# A helical minibinder against translation initiation factor IF-3

A phenylalanine in a lysine-rich loop near the N terminus marked this site on translation initiation factor IF-3 from Anaplasmataceae. Beside it lay strands bearing a mix of hydrophobic and basic side chains, and a helix carrying tyrosines. The starting design was a minibinder of 65 residues in three helices.

Target sequence: MKTKKFSNKNKINEMITAKKVKLVDQNSVMIGVVDIEEALSRAKAVNLDLVEIVHDDQYPLCKIFDYSKYRYSHKKKISDSKKKQKTIIVKELKFKLNIGDNDYNVKLNMLRGFIERGDKVKISLRFIGREILHPEVGMEIIERLIRDTADIAKPENLPKKEGNIINMVLTAK

Starting binder sequence: MSEEELKKQYIILRYAIEYVLGSDKFSEEMKDQMLVILWDMYMEVVSKLSDEVADELDEIIESRQ

In silico complex, binder last:
Amino acid sequence: MKTKKFSNKNKINEMITAKKVKLVDQNSVMIGVVDIEEALSRAKAVNLDLVEIVHDDQYPLCKIFDYSKYRYSHKKKISDSKKKQKTIIVKELKFKLNIGDNDYNVKLNMLRGFIERGDKVKISLRFIGREILHPEVGMEIIERLIRDTADIAKPENLPKKEGNIINMVLTAK
Amino acid sequence: MSEEELKKQYIILRYAIEYVLGSDKFSEEMKDQMLVILWDMYMEVVSKLSDEVADELDEIIESRQ
């Protein structure tokens, strides 16, 4: 049975269930087939991850790699080409009180991207009609955003309600 | 590089990886070497796209298969 498969959701470290793996080190050098324990030990020794890049029922192909850090390594190249702008850009994201989970996650991903590029993000939450009678609902959304971004961002000031809008600016930690 | 160009590279790399995986024209050693190179290039492109955009591209690619 042909079982080699590419996955865009890579298994990392202890998620890899195979007893033996084909190991490639952090310098892209093929080490060969090793026990999973040896592969994990090598990755830990260099403070990197063991990432399964190709599934195989016999010996998955695994690489020692900084999985999360690699996703952001391009910032240097993009940042260099944009350094001449120097101004801090404030992006605005607008939220509605009745925002669904899917739309929330879309905007959360945009927010994370802006912060990682060095931009500030202004959160604007507008109350419409009778919604202004329920400010606690708006504050719940604001608190959720602060929690969901606490790993990379912080509020520049306390959220402030002005009329029918709550504003808050998030900046990188 | 533009987001449009990154999207094209993402799609090309996904198809190239899957072609190598499914081919019987290469030795297993050659496949492993090709896949490491292609995967490194793929992750470089992934790092420049939002997760949302990458998910959209994955849906397009998988729907064509």

Every structure and every effect reported here was computed rather than measured.

The phenylalanine, target F6, was surrounded by R14, I17 and L21 from the binder's first helix and Y42 from its second. The second helix also laid V36 and W39 against the target's strands, and M43 where strand gave way to helix. Binder E28, D32 and D40 formed salt bridges with target K4, K22 and K63, respectively. In each round, a script made substitutions in the best design so far, called the parent.

## The F6 loop and the neighboring strands

In round 1, I17Y/V36T/Y42V shifted predicted binding sharply for the worse. Binder I17 and Y42 had rested against target F6, and binder V36 against target V24. The variant could not be placed reliably, so its contacts were unknown. Reshaping the surroundings of F6 or bringing a hydroxyl to a hydrophobic contact might have hurt, but the effects could not be separated. The parent was kept.

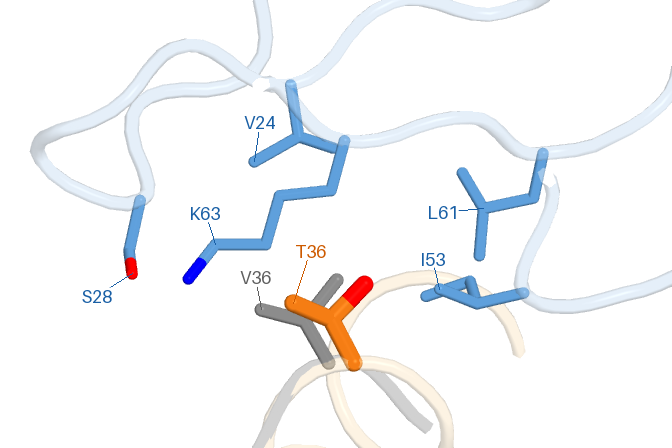
V36T, with the variant laid onto the parent's pose, showing the old side chain in gray, the new one in orange, and target V24, I53, L61 and K63 in blue. These views use one predicted model apiece and draw its polar contacts as dashes; the text goes by what most predictions agree on, which may be fewer bonds.

Against the parent, the I17Q/W39T/D58Y variant of round 2 lost on predicted affinity. Binder W39 had spread across target V51, I53, K63 and F65, whereas the small threonine only grazed L61 and K63. The binder moved, and its R14, Q17 and L21 no longer met target F6. Binder Y58 lay along target N8, K9 and N10 and hydrogen-bonded to that loop's backbone, but these gains apparently could not repay the losses.

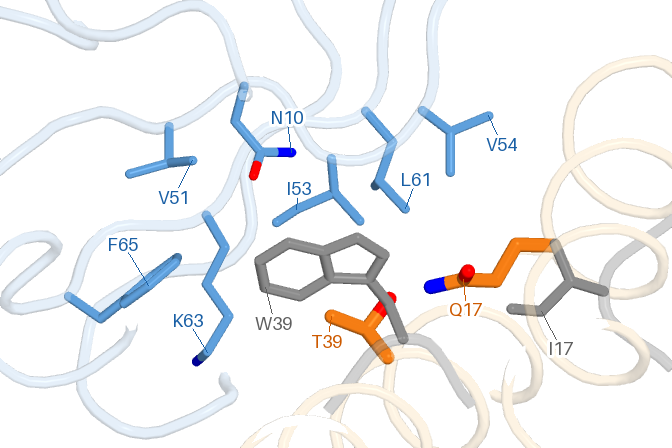
W39T and I17Q with target V51, I53, V54, L61, K63 and F65.

## Along the binder's helices

With K48L, in round 3, recognition of the target was expected to continue essentially unaltered. Neither lysine nor leucine held a lasting contact from this position at the end of the binder's second helix, and the substitution was not adopted.

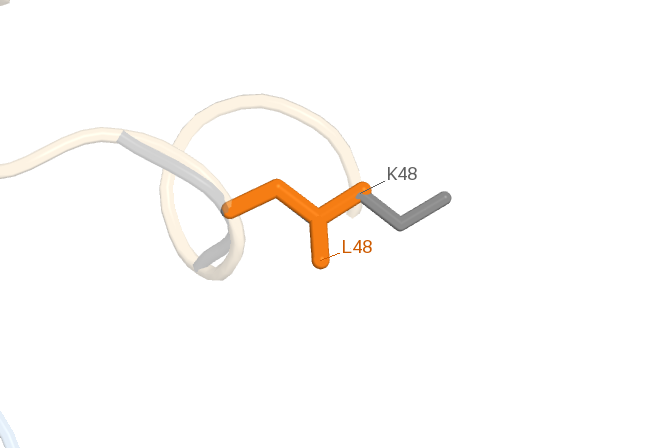
K48L, with the parent laid onto the new pose and no target residue near enough to draw.

For modelled binding, M43R in round 4 was very harmful. Binder M43 had nestled among target F65, Y67 and Y70, and the arginine variant found no dependable pose. Methionine's flexible, polarizable side chain suits aromatic rings. Arginine can also stack on them, but here its length and the cost of burying its charge probably outweighed that.

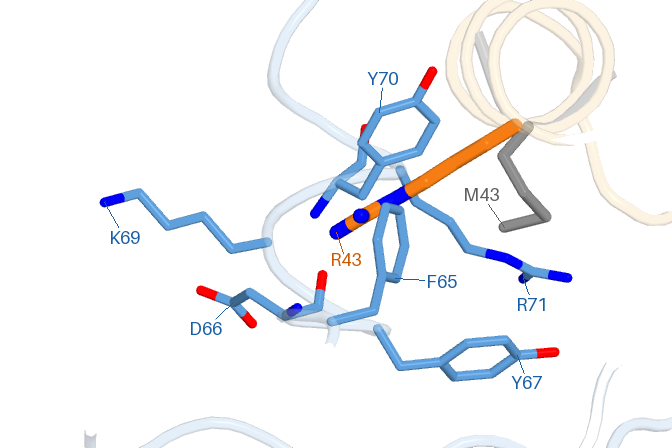
M43R, with the variant laid onto the parent's pose, beside target F65, Y67, Y70 and R71.

In round 5, the predicted grip of the L21F/E44K/D58S variant loosened greatly. Binder L21 had fitted between target K4, K5, F6 and V54, and binder D58 had hydrogen-bonded to target N8, while binder E44 had no regular partner. The new placement was uncertain. Crowding by the larger ring, a lost hydrogen bond, or a less negative binder facing a basic site could each have contributed.

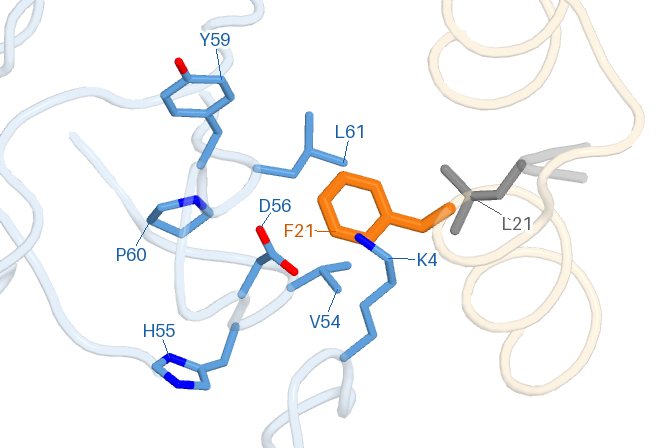
L21F with target K4, V54, H55, Y59 and L61.

The notable thing about L21Q/D40W/Y42M, in round 6, was that it severely weakened the computed interaction. It made the binder's hydrophobic contact with target F6 and V54 polar, removed the acid paired with target K63, and replaced a ring beside F6. With no trustworthy pose for the variant, the loss could not be assigned to any one substitution.

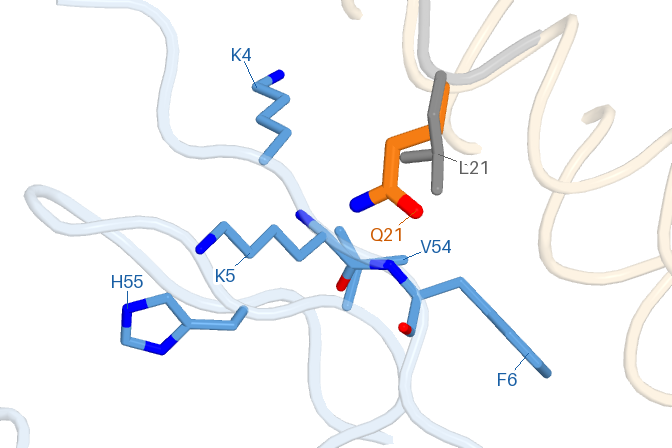
L21Q, with the variant laid onto the parent's pose, near target K4, K5, F6 and V54.

Placed in the parent in round 7, L35E shifted predicted binding unfavorably. Binder L35, in the second helix, had only brushed target V54 and L61, yet the variant lacked a well-defined pose. A carboxylate facing these nonpolar strand residues would probably give up water with little in return, so even a light contact could constrain the chemistry.

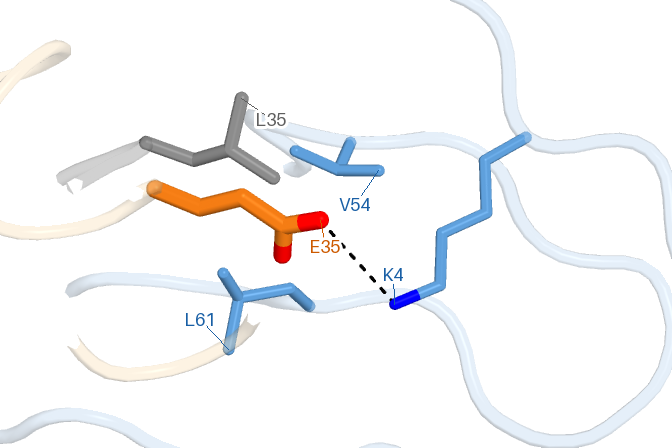
L35E with target K4, V54 and L61.

The E44A variant of round 8 tied with the parent on predicted affinity. Neither side chain engaged the target consistently. A hydrogen bond appeared elsewhere, between binder D51 and target H74, without evident benefit, and the starting design remained the parent.

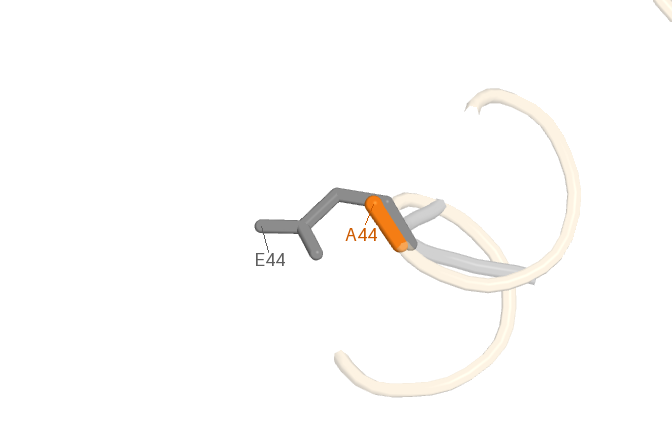
E44A, with the parent laid onto the new pose and no target residue within drawing range.

## Around target F6 and N8

With Y42F, in round 9, recognition was predicted to stay much as it was. The binder's new phenylalanine still leaned on target F6 and also met N8. The tyrosine hydroxyl therefore seemed dispensable, although removing it offered no reason to change the parent.

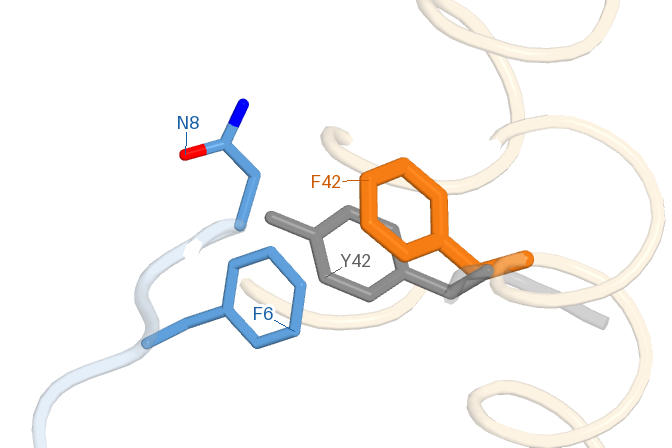
Y42F beside target F6 and N8.

For computed binding, Y42M in round 10 was inconsequential, and it was not retained. Methionine preserved the contact with target F6, while binder W39 also reached F6 and binder D51 met target R71. A sizable hydrophobic side chain, aromatic or not, apparently sufficed at position 42. This suggested that the loss in round 6 owed more to L21Q, D40W or the combination.

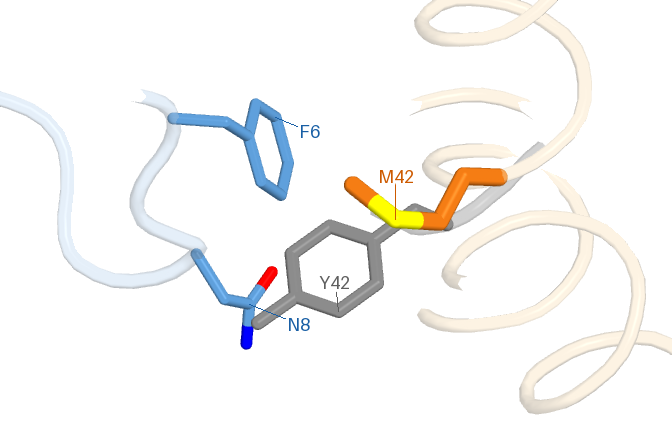
Y42M beside target F6 and N8.

In round 11, the modelled grip of the V46K variant tightened. Valine, late in the binder's second helix, had made no persistent contact, whereas lysine donated a hydrogen bond to the backbone of target N8. Its reach and terminal amine probably supplied an extra tie to the loop carrying F6. This variant became the parent.

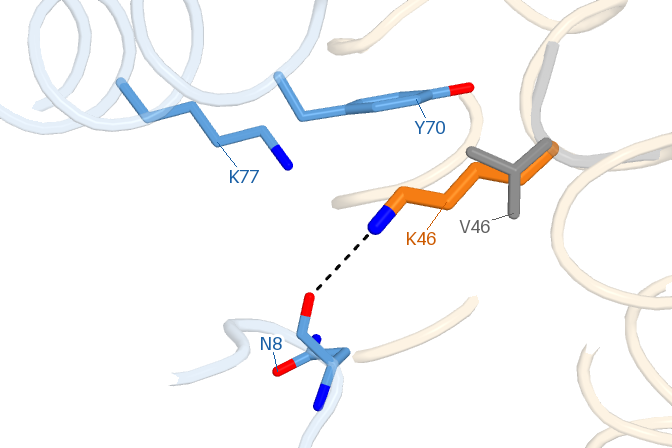
V46K, with the parent laid onto the new pose, near target N8, Y70 and K77.

Round 12 showed that R14E left the predicted interaction about the same. In the binder's first helix, glutamate lay against target F6 as arginine had. Tolerance of a charge reversal suggested that this contact used the hydrocarbon stem common to both side chains. The parent kept R14.

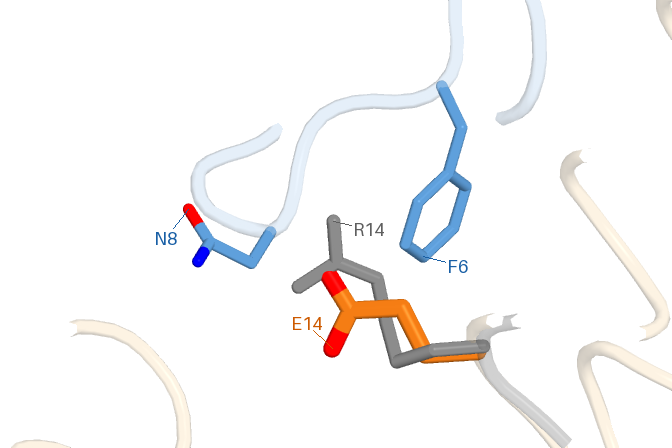
R14E with target F6 and N8.

## The lysines and strand residues around target L61

Introduced in round 13, E28M shifted predicted binding far in the unfavorable direction. Binder E28, near the start of the second helix, had formed a salt bridge with target K4. Methionine offered similar length without the charge, and the variant could not be positioned with confidence. Charge pairing at this end of the interface therefore appeared important.

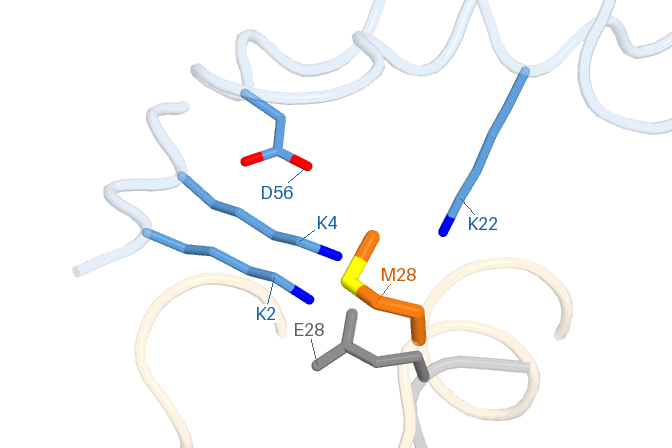
E28M, with the variant laid onto the parent's pose, among target K2, K4, K22 and D56.

Against the parent, the L35V variant of round 14 won on predicted affinity and was carried forward. Where leucine had skimmed target V54 and L61, valine settled against L61, and binder W39 gained contact with target F6. The shorter side chain may have let the helix seat more closely. Together with L35E, this pointed to a preference for a compact, nonpolar residue.

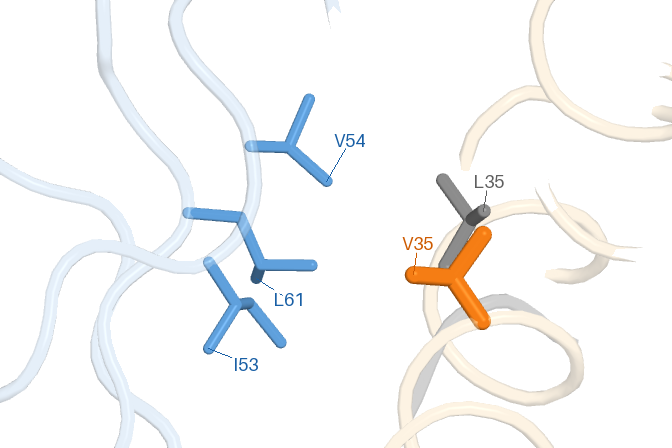
L35V facing target I53, V54 and L61.

With K31E/D32I/K48G, in round 15, recognition was expected to improve, and the variant became the parent. Binder K31 had lacked a stable partner, but E31 formed a salt bridge with target K4. Binder D32, which by then paired with target K4 and K22, gave way to an isoleucine resting on target M30 and L61, while binder E28 switched from K4 to K22. Both lysines thus kept acidic partners as a hydrophobic contact was added, a plausible source of the gain.

At the helix's other end, binder G48 lightly touched target K77 and I78, binder E44 paired with K77, and binder S47 met target Y70. Binder D40 lost a hydrogen bond to target S28, and binder K46 left target Y70. No single substitution could be credited.

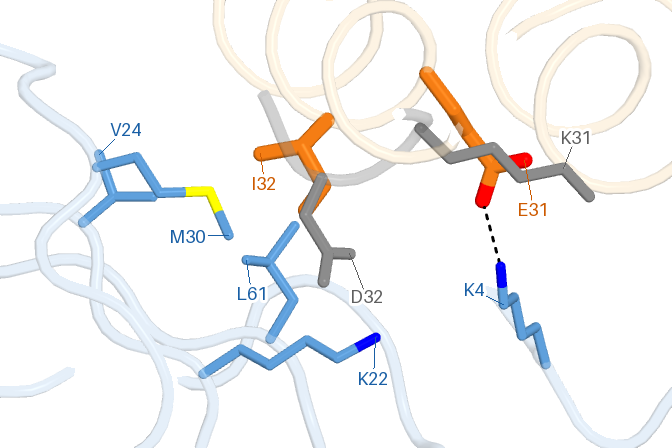
D32I and K31E with target K4, K22, V24, M30 and L61.

## The polar rim

The point about D24E, in round 16, was that it left the modelled interaction essentially alone. The longer acid, in the loop after the binder's first helix, just reached target M1, where aspartate had made no sustained contact. Binder S47 lost its contact with target H74, and the parent stood.

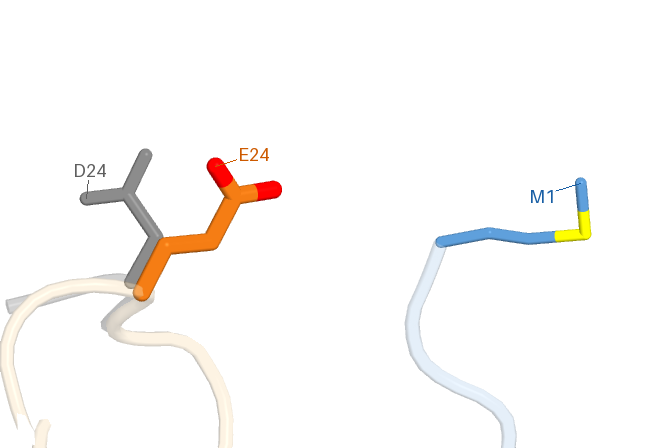
D24E near target M1.

In round 17, the predicted grip of the E62Q variant neither tightened nor loosened. E62, in the binder's third helix, had made only glancing contact with target N8, and glutamine made none that lasted. The charge seemed to contribute little there, and the substitution was set aside.

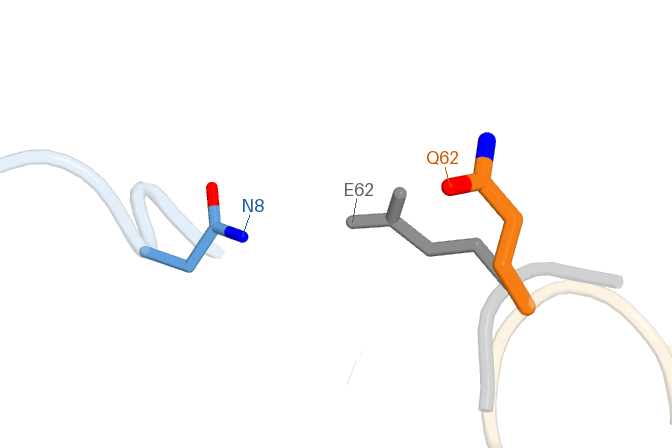
E62Q near target N8.

Round 18 showed that E31N/E44Q/D51H greatly weakened the predicted interaction. Binder E31 and E44 had paired with target K4 and K77, and binder D51 had grazed target H74. With all these acids replaced, no reliable pose emerged. Lost charge complementarity was a likely cause, though the individual shares were unknown. E44A had been neutral earlier, but in a parent without the bridge to K77.

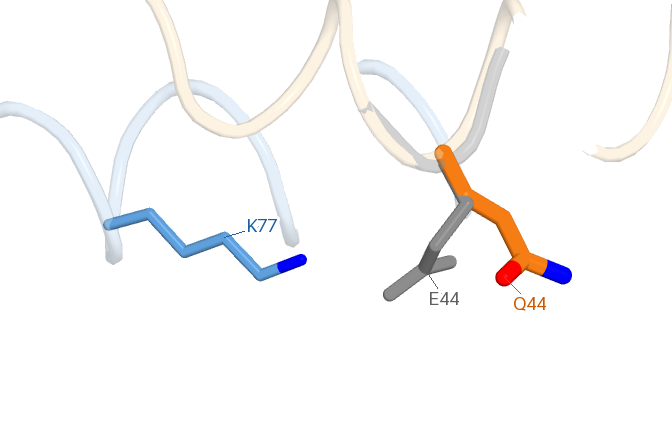
E44Q, with the variant laid onto the parent's pose, beside target K77.

## The interface as a whole

The best design was the one from round 15, carrying K31E/D32I/L35V/V46K/K48G. Its predicted binding was far better than that of the starting design, and its interface was modelled with confidence.

Final binder sequence: MSEEELKKQYIILRYAIEYVLGSDKFSEEMEIQMVVILWDMYMEVKSGLSDEVADELDEIIESRQ

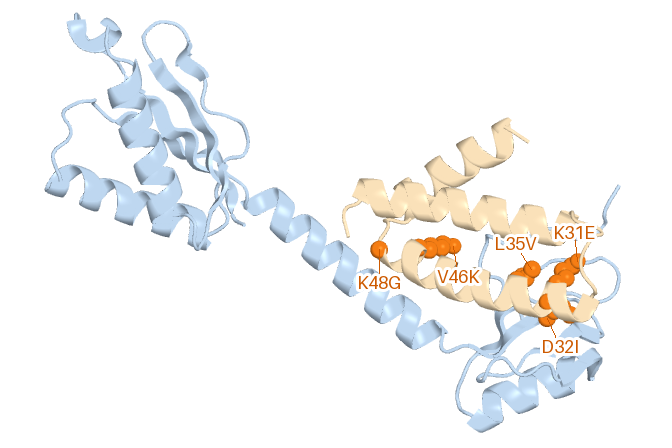
The final complex, with the target in pale blue, the binder in pale orange, and side chains that differ from the start as orange spheres.

The predictions favored a hydrophobic center. Binder I17, L21, W39 and Y42 enclosed target F6, with W39 also spanning the strands, V36 covering target V24, and M43 meeting target F65 and Y70. Evidence for binder positions 17, 21, 36 and 39 came only from contacts and combined substitutions. Position 42 accepted tyrosine, phenylalanine or methionine, and position 14 either charge. Valine was preferred at 35, although it was not among the final design's main contacts, and isoleucine at 32 belonged to a favorable combination.

Around that center, the predictions favored binder acids at 28, 31 and 44, facing target K22, K4 and K77, and a long hydrogen-bond donor at 46 for the backbone of target N8. Binder D55 and D58 added polar links to target K9 and N8, while the single substitutions at 24, 48 and 62 mattered little. The changes to avoid, by these predictions, were charge at 35 or 43, combinations that shrank the central side chains or made them polar, and removal of acids that left the target's lysines without partners.